Researcher: The target is a Rap1a/Tai family immunity protein from Mesorhizobium sp. AR07, and the binder is a nanobody.

Target sequence, possibly a single domain: MKRNLIGPAALLMSALFAHQANAADAIENVQSLLGACKAGYGTFGNGYCLGYVGGFADAMVDNELAAKQAGLGRLGVICVSDPSPTYGAYVQAFVNWAQAHPANWQESKSNGVLEGLSQTWPCP

Starting nanobody: QVQLVESGGGSVQAGGSLRLSCAASGNTSSILIMGWFRQAPGKEREGVAALLVSSGNTYYADSVKGRFTVSLDNAKNTVYLQMNSLKPEDTALYYCAAIPKGSLGLAFLPAAYAYWGQGTQVTVSA

Here is the predicted structure of the unmutated complex.
Amino acid sequence: MKRNLIGPAALLMSALFAHQANAADAIENVQSLLGACKAGYGTFGNGYCLGYVGGFADAMVDNELAAKQAGLGRLGVICVSDPSPTYGAYVQAFVNWAQAHPANWQESKSNGVLEGLSQTWPCP
Amino acid sequence: QVQLVESGGGSVQAGGSLRLSCAASGNTSSILIMGWFRQAPGKEREGVAALLVSSGNTYYADSVKGRFTVSLDNAKNTVYLQMNSLKPEDTALYYCAAIPKGSLGLAFLPAAYAYWGQGTQVTVSA
Repeated sequence: MKRNLIGPAALLMSALFAHQANAADAIENVQSLLGACKAGYGTFGNGYCLGYVGGFADAMVDNELAAKQAGLGRLGVICVSDPSPTYGAYVQAFVNWAQAHPANWQESKSNGVLEGLSQTWPCP
Repeated sequence: QVQLVESGGGSVQAGGSLRLSCAASGNTSSILIMGWFRQAPGKEREGVAALLVSSGNTYYADSVKGRFTVSLDNAKNTVYLQMNSLKPEDTALYYCAAIPKGSLGLAFLPAAYAYWGQGTQVTVSA
């Protein structure tokens, strides 16, 4: 009787780990990124959203600065303010765009971030 | 996997107009951005105009803003560059190019583009 009490609990814990790993692999489009961005503070999804959107914006800003220092023109289609917006503002710009454009939810997540940020900080 | 073919280049006098066409074929659903570039002899290739395929939003280099218009005909998978009020400084080989989905969308960086057309010459006489 003592040996049989451990097996069912071990199987349940293995299933929970497999489920979490598969969910992490699903953030590929606007819809799944929107879901991640709306997840509660401290969740994997929220951290992923902040890192993805913030990292996208940081790469854009750093590339534009490098181009300017090299005497080149603008590279991208997003013209952020000076000082740069916060990560929270970047995330909110994506969320606003995604919620207003359900027809685009199947598009890649990078397209949605590009659209949301370019809409919020357009180039003159 | 995407092929781009430009047409519509030629010679005009300053103040004239030309319309370039870029026919896209292959896996066109994979395209994020369509762009137009130009290269004058001895100069680096520079971005002219770009279009974000999903929204239809357009973007222009400062030197052409107000004179050039980029547009898309989705039914024909064809992007156009309408060039008005042409100047001798617009003389260049004009290229159509495309950025695939999954990128940062650096629309004015030639290195960001995976697909290129052969180019079409535009010559503007004083």

Where do they meet?

Modeller: The site combines target helices, carrying N63, N111, L114 and E115, with loops that include R74 to V77 and E107. The nanobody approaches mainly with CDR2 and CDR3; its numbering here is sequential, not an antibody scheme. All structures and binding effects are predictions and may be mistaken.

Researcher: The first trial is A107L, in the binder's CDR3. How does it fare?

Modeller: It outperforms the starting design in silico and is kept. Alanine offered a backbone hydrogen bond to target L75. Leucine retains that and lies against R74, L75, G76 and V77, probably burying more nonpolar surface. Elsewhere, binder K101 gains contact with target N111, while binder F108 lets go of R74 and L75.

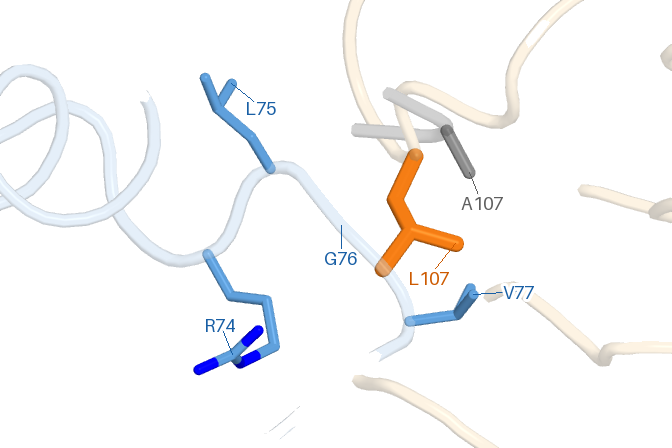
A107L beside target R74 to V77, with the old side chain gray, the new one orange and target residues blue. Dashes in these pictures mark polar contacts in a single prediction; the text counts only contacts that most of the models share.

Researcher: What about L52K, in CDR2?

Modeller: Predicted binding is far weaker than for the best design so far. Leucine rested on target V77, whereas the lysine variant has no reliable placement. A charge likely suits that hydrophobic contact poorly.

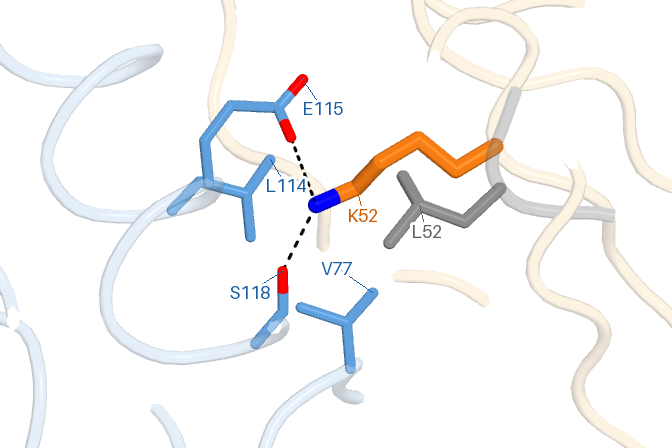
L52K with target V77, L114, E115 and S118.

Researcher: And L107Q?

Modeller: It underperforms badly in silico. Leucine's fit along target R74 to V77 gives way to an uncertain binding arrangement. Glutamine is comparable in size, so its polar amide may be the problem.

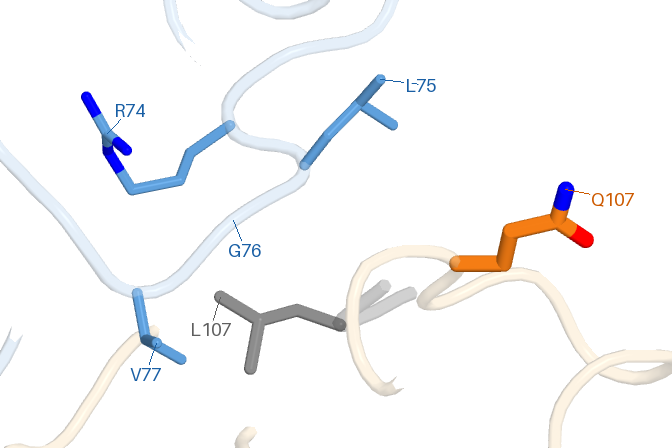
L107Q laid onto the earlier design's pose, with target R74 to V77.

Researcher: How does L107S do?

Modeller: Predicted binding is much weaker, and no dependable complex emerges. Serine cannot cover the target loop as leucine does. Since the small alanine was tolerated, the hydroxyl may be a liability too.

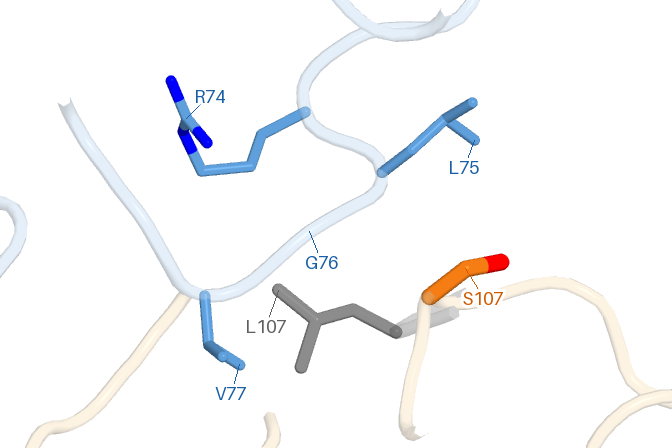
L107S overlaid on the earlier pose, beside target R74 to V77.

Researcher: What does L107Y give?

Modeller: This variant underperforms by a wide margin in silico, with its position on the target unresolved. Tyrosine's rigid, hydroxyl-tipped ring may not fit where leucine nestles against the loop.

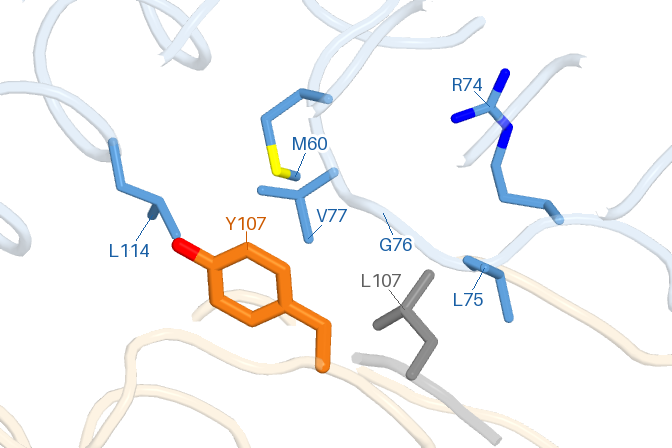
L107Y on the earlier pose, with target M60, R74 to V77 and L114.

Researcher: Next is I99E, in CDR3.

Modeller: Predicted binding is stronger, so it joins A107L in the best design so far. Neither isoleucine nor glutamate touches the target consistently, and the contacts leave the gain unexplained.

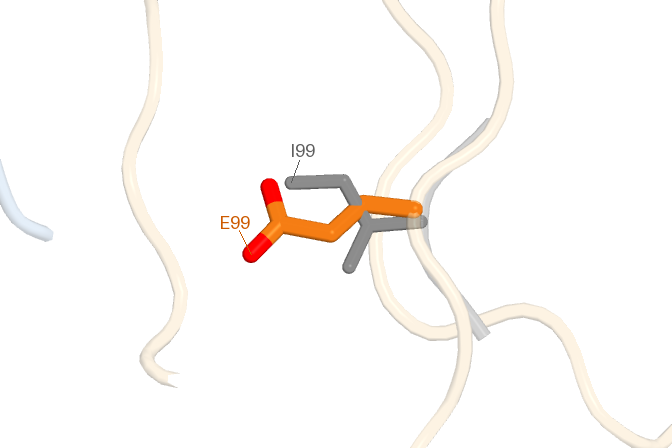
I99E, with no target residue close enough to be drawn.

Researcher: What happens with L106Y, also in CDR3?

Modeller: It outperforms the best design so far in silico and is carried forward. Leucine leaned on target L75. Tyrosine does too, while also reaching M60 and hydrogen bonding to N63, although binder L107 loses its packing against L75. A ring with a polar tip seems well matched to a hydrophobic patch bordered by an amide.

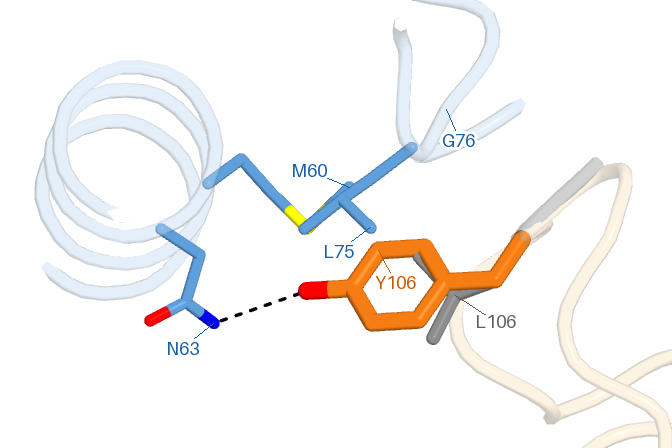
L106Y among target M60, N63, L75 and G76.

Researcher: And Y106N?

Modeller: Predicted binding becomes far weaker. Asparagine only grazes target L75, giving up the M60 contact and the N63 hydrogen bond, and binder L107's renewed packing on L75 does not compensate. It probably lacks both the nonpolar bulk of leucine or tyrosine and the reach to N63.

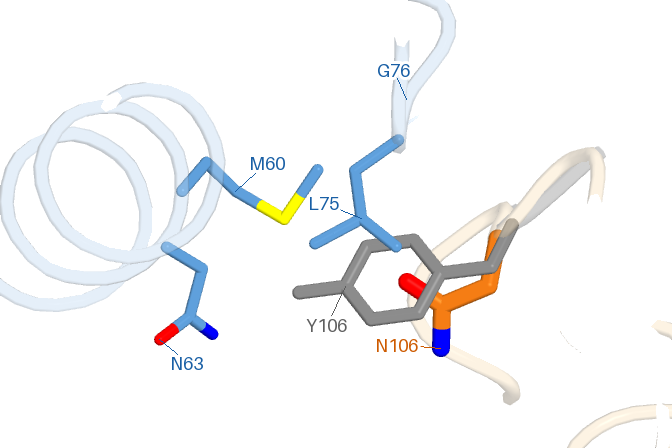
Y106N with target M60, N63, L75 and G76.

Researcher: What about the neighbouring replacement, G105Q?

Modeller: In silico it underperforms severely. The CDR3 glycine just brushes target L75, G76, V77 and L114, and with glutamine the complex cannot be placed with confidence. There may be no room for a side chain, or the loop may need glycine's backbone freedom.

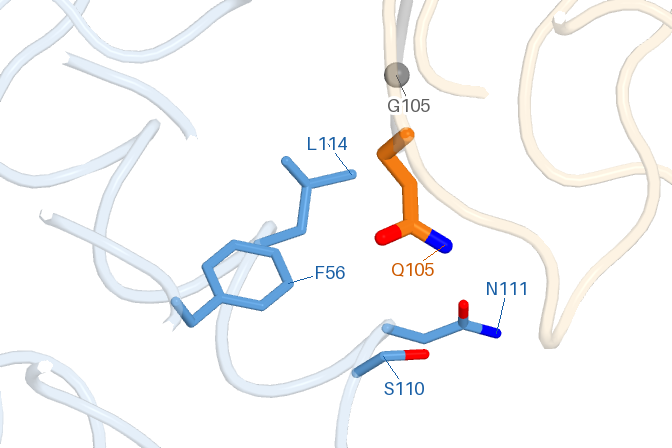
G105Q with target F56, S110, N111 and L114.

Researcher: This trial combines Y59F in CDR2 with L109T in CDR3. What is the outcome?

Modeller: Together they give stronger predicted binding, and both stay. Phenylalanine keeps tyrosine's contact with target V77 and adds C123, nonpolar partners that plausibly suit a ring without a hydroxyl. Threonine gives up leucine's contact with target L75, which binder L107 packs against again. Neither replacement can be credited individually.

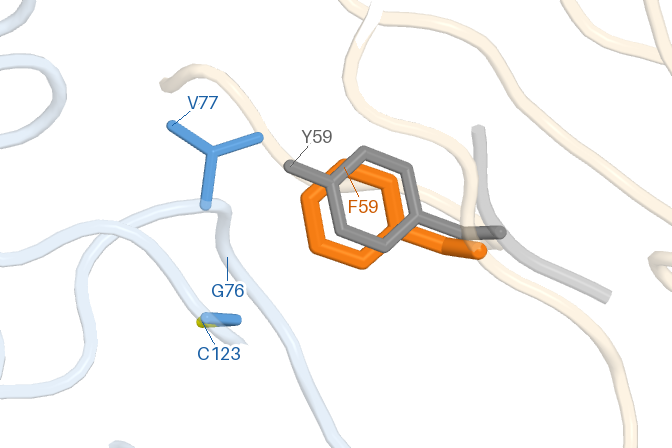
Y59F beside target G76, V77 and C123.

Researcher: What about S54T in CDR2 together with G105L?

Modeller: The pair underperforms heavily in silico and yields no trustworthy arrangement. Serine had hydrogen bonded to target E115, and glycine had sat lightly against the L75 loop and L114. Given the G105Q result, leucine's bulk is a reasonable suspect, but threonine's share is unknown.

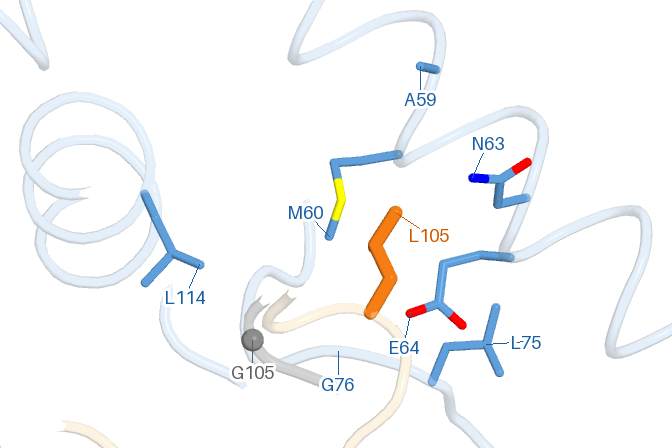
G105L on the earlier pose, with target A59, M60, N63, E64, L75, G76 and L114.

Researcher: How does K101G, in CDR3, compare?

Modeller: Predicted binding is much weaker. Lysine lay against target E107 and N111 and formed a salt bridge with E107. Glycine can supply neither the charge nor the packing and may loosen the loop, which could explain why the variant finds no settled position.

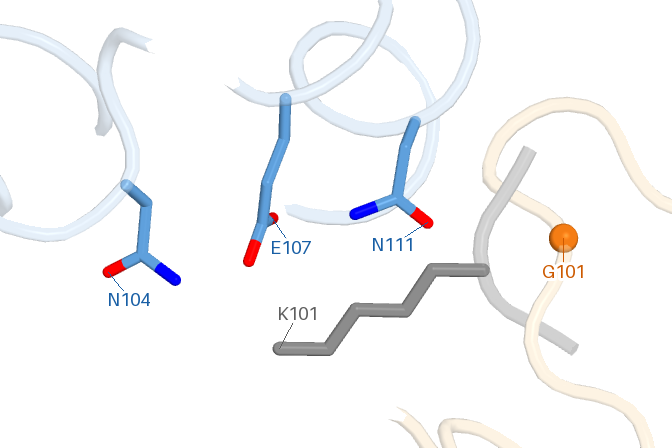
K101G overlaid on the earlier pose, with target N104, E107 and N111.

Researcher: What does L107Y do now that other positions have changed?

Modeller: Again it greatly underperforms the best design so far in silico. Leucine's packing and backbone hydrogen bond along the target loop give way to an unreliable complex, so the intervening replacements apparently have not made the ring acceptable.

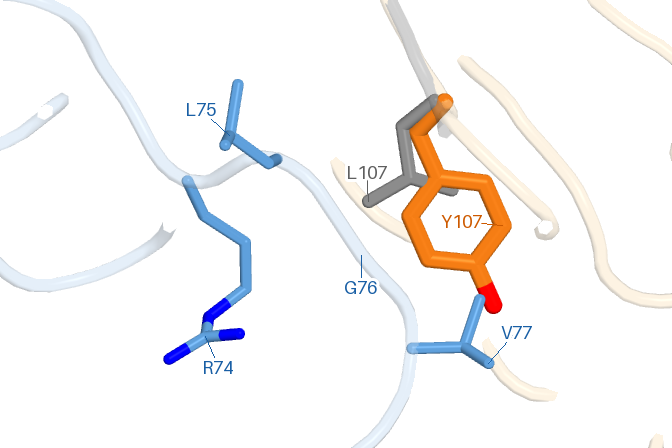
L107Y on the earlier pose, beside target R74 to V77.

Researcher: And F59I?

Modeller: Predicted binding is weaker. Isoleucine loses phenylalanine's contacts with target V77 and C123 and merely skims R74. Both tyrosine and phenylalanine reached V77, suggesting that a ring's reach and shape matter beyond hydrophobicity alone.

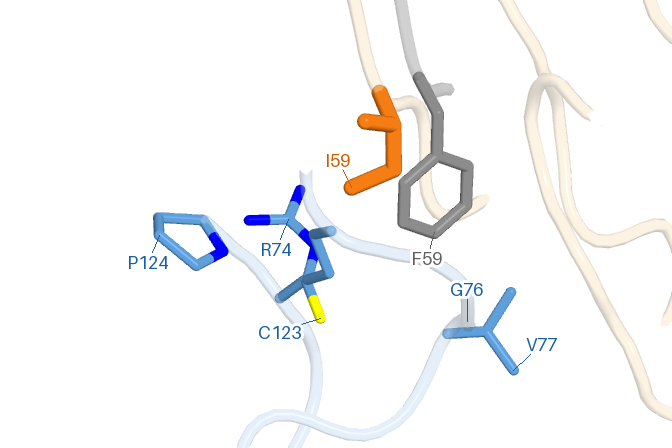
F59I with target R74, G76, V77, C123 and P124.

Researcher: What about G105A?

Modeller: It underperforms sharply in silico. Glycine's light touch on the target loop and L114 is exchanged for no convincing fit. Even a methyl group seems too much, consistent with tight space or a backbone shape that favors glycine.

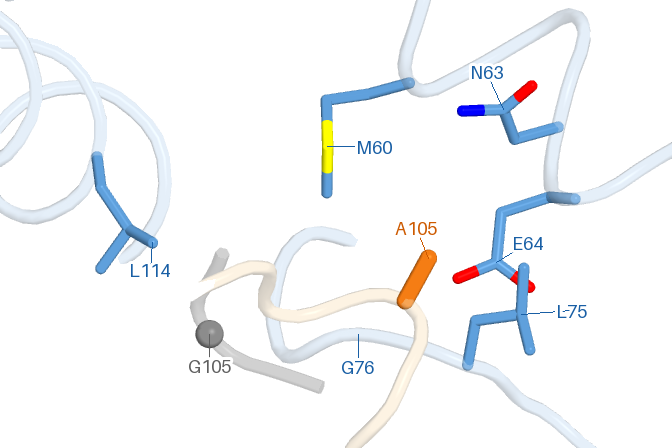
G105A on the earlier pose, with target M60, N63, E64, L75, G76 and L114.

Researcher: And L107D?

Modeller: Far weaker predicted binding results, with no well-defined complex. Although target R74 is nearby, aspartate presumably cannot replace leucine's nonpolar packing, and its charge would be costly to bury.

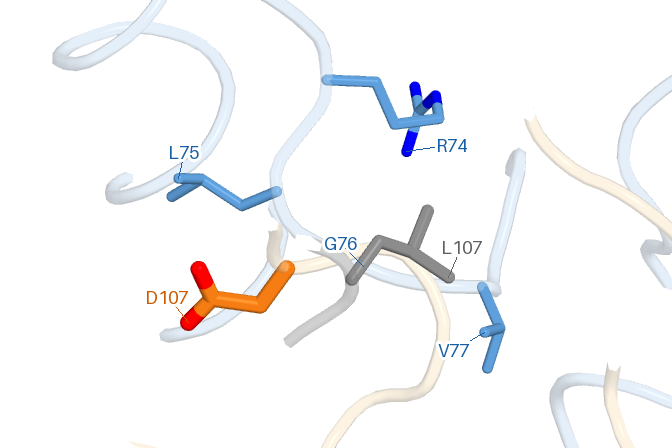
L107D laid onto the earlier pose, with target R74 to V77.

Researcher: Which design is best overall?

Modeller: The one carrying Y59F, I99E, L106Y, A107L and L109T. Its modelled interface is confident, and its predicted binding is far stronger than the starting design's.

Final sequence: QVQLVESGGGSVQAGGSLRLSCAASGNTSSILIMGWFRQAPGKEREGVAALLVSSGNTFYADSVKGRFTVSLDNAKNTVYLQMNSLKPEDTALYYCAAEPKGSLGYLFTPAAYAYWGQGTQVTVSA

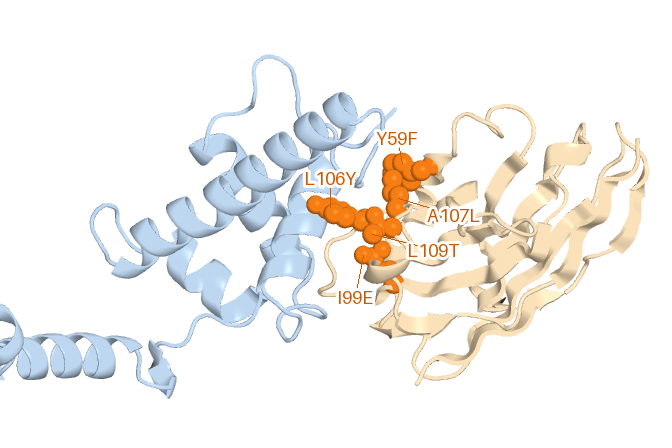
The final complex, target pale blue and binder pale orange, with side chains that differ from the start as orange spheres.

Researcher: So what does this target want from a binder?

Modeller: The predictions favor nonpolar cover for the target's R74 to V77 loop, with polar anchors around it. On the binder, that means leucine at 107, backbone-bonded to target L75; tyrosine at 106, against L75 and hydrogen bonded to N63; and leucine at 52 and an aromatic ring at 59, both on V77. They also favor glycine at 105 and lysine at 101, paired with target E107.

Binder L32 on target L114, S54 bonded to E115 and the G102 backbone bonded to N111 complete the modelled interface, though none was tested alone. E99 helps for unclear reasons, and T109 was only assessed alongside F59.

The predictions argue against polar, charged or tyrosine side chains at 107, lysine at 52, isoleucine at 59, asparagine at 106, stripping away the lysine at 101, or adding a side chain at 105.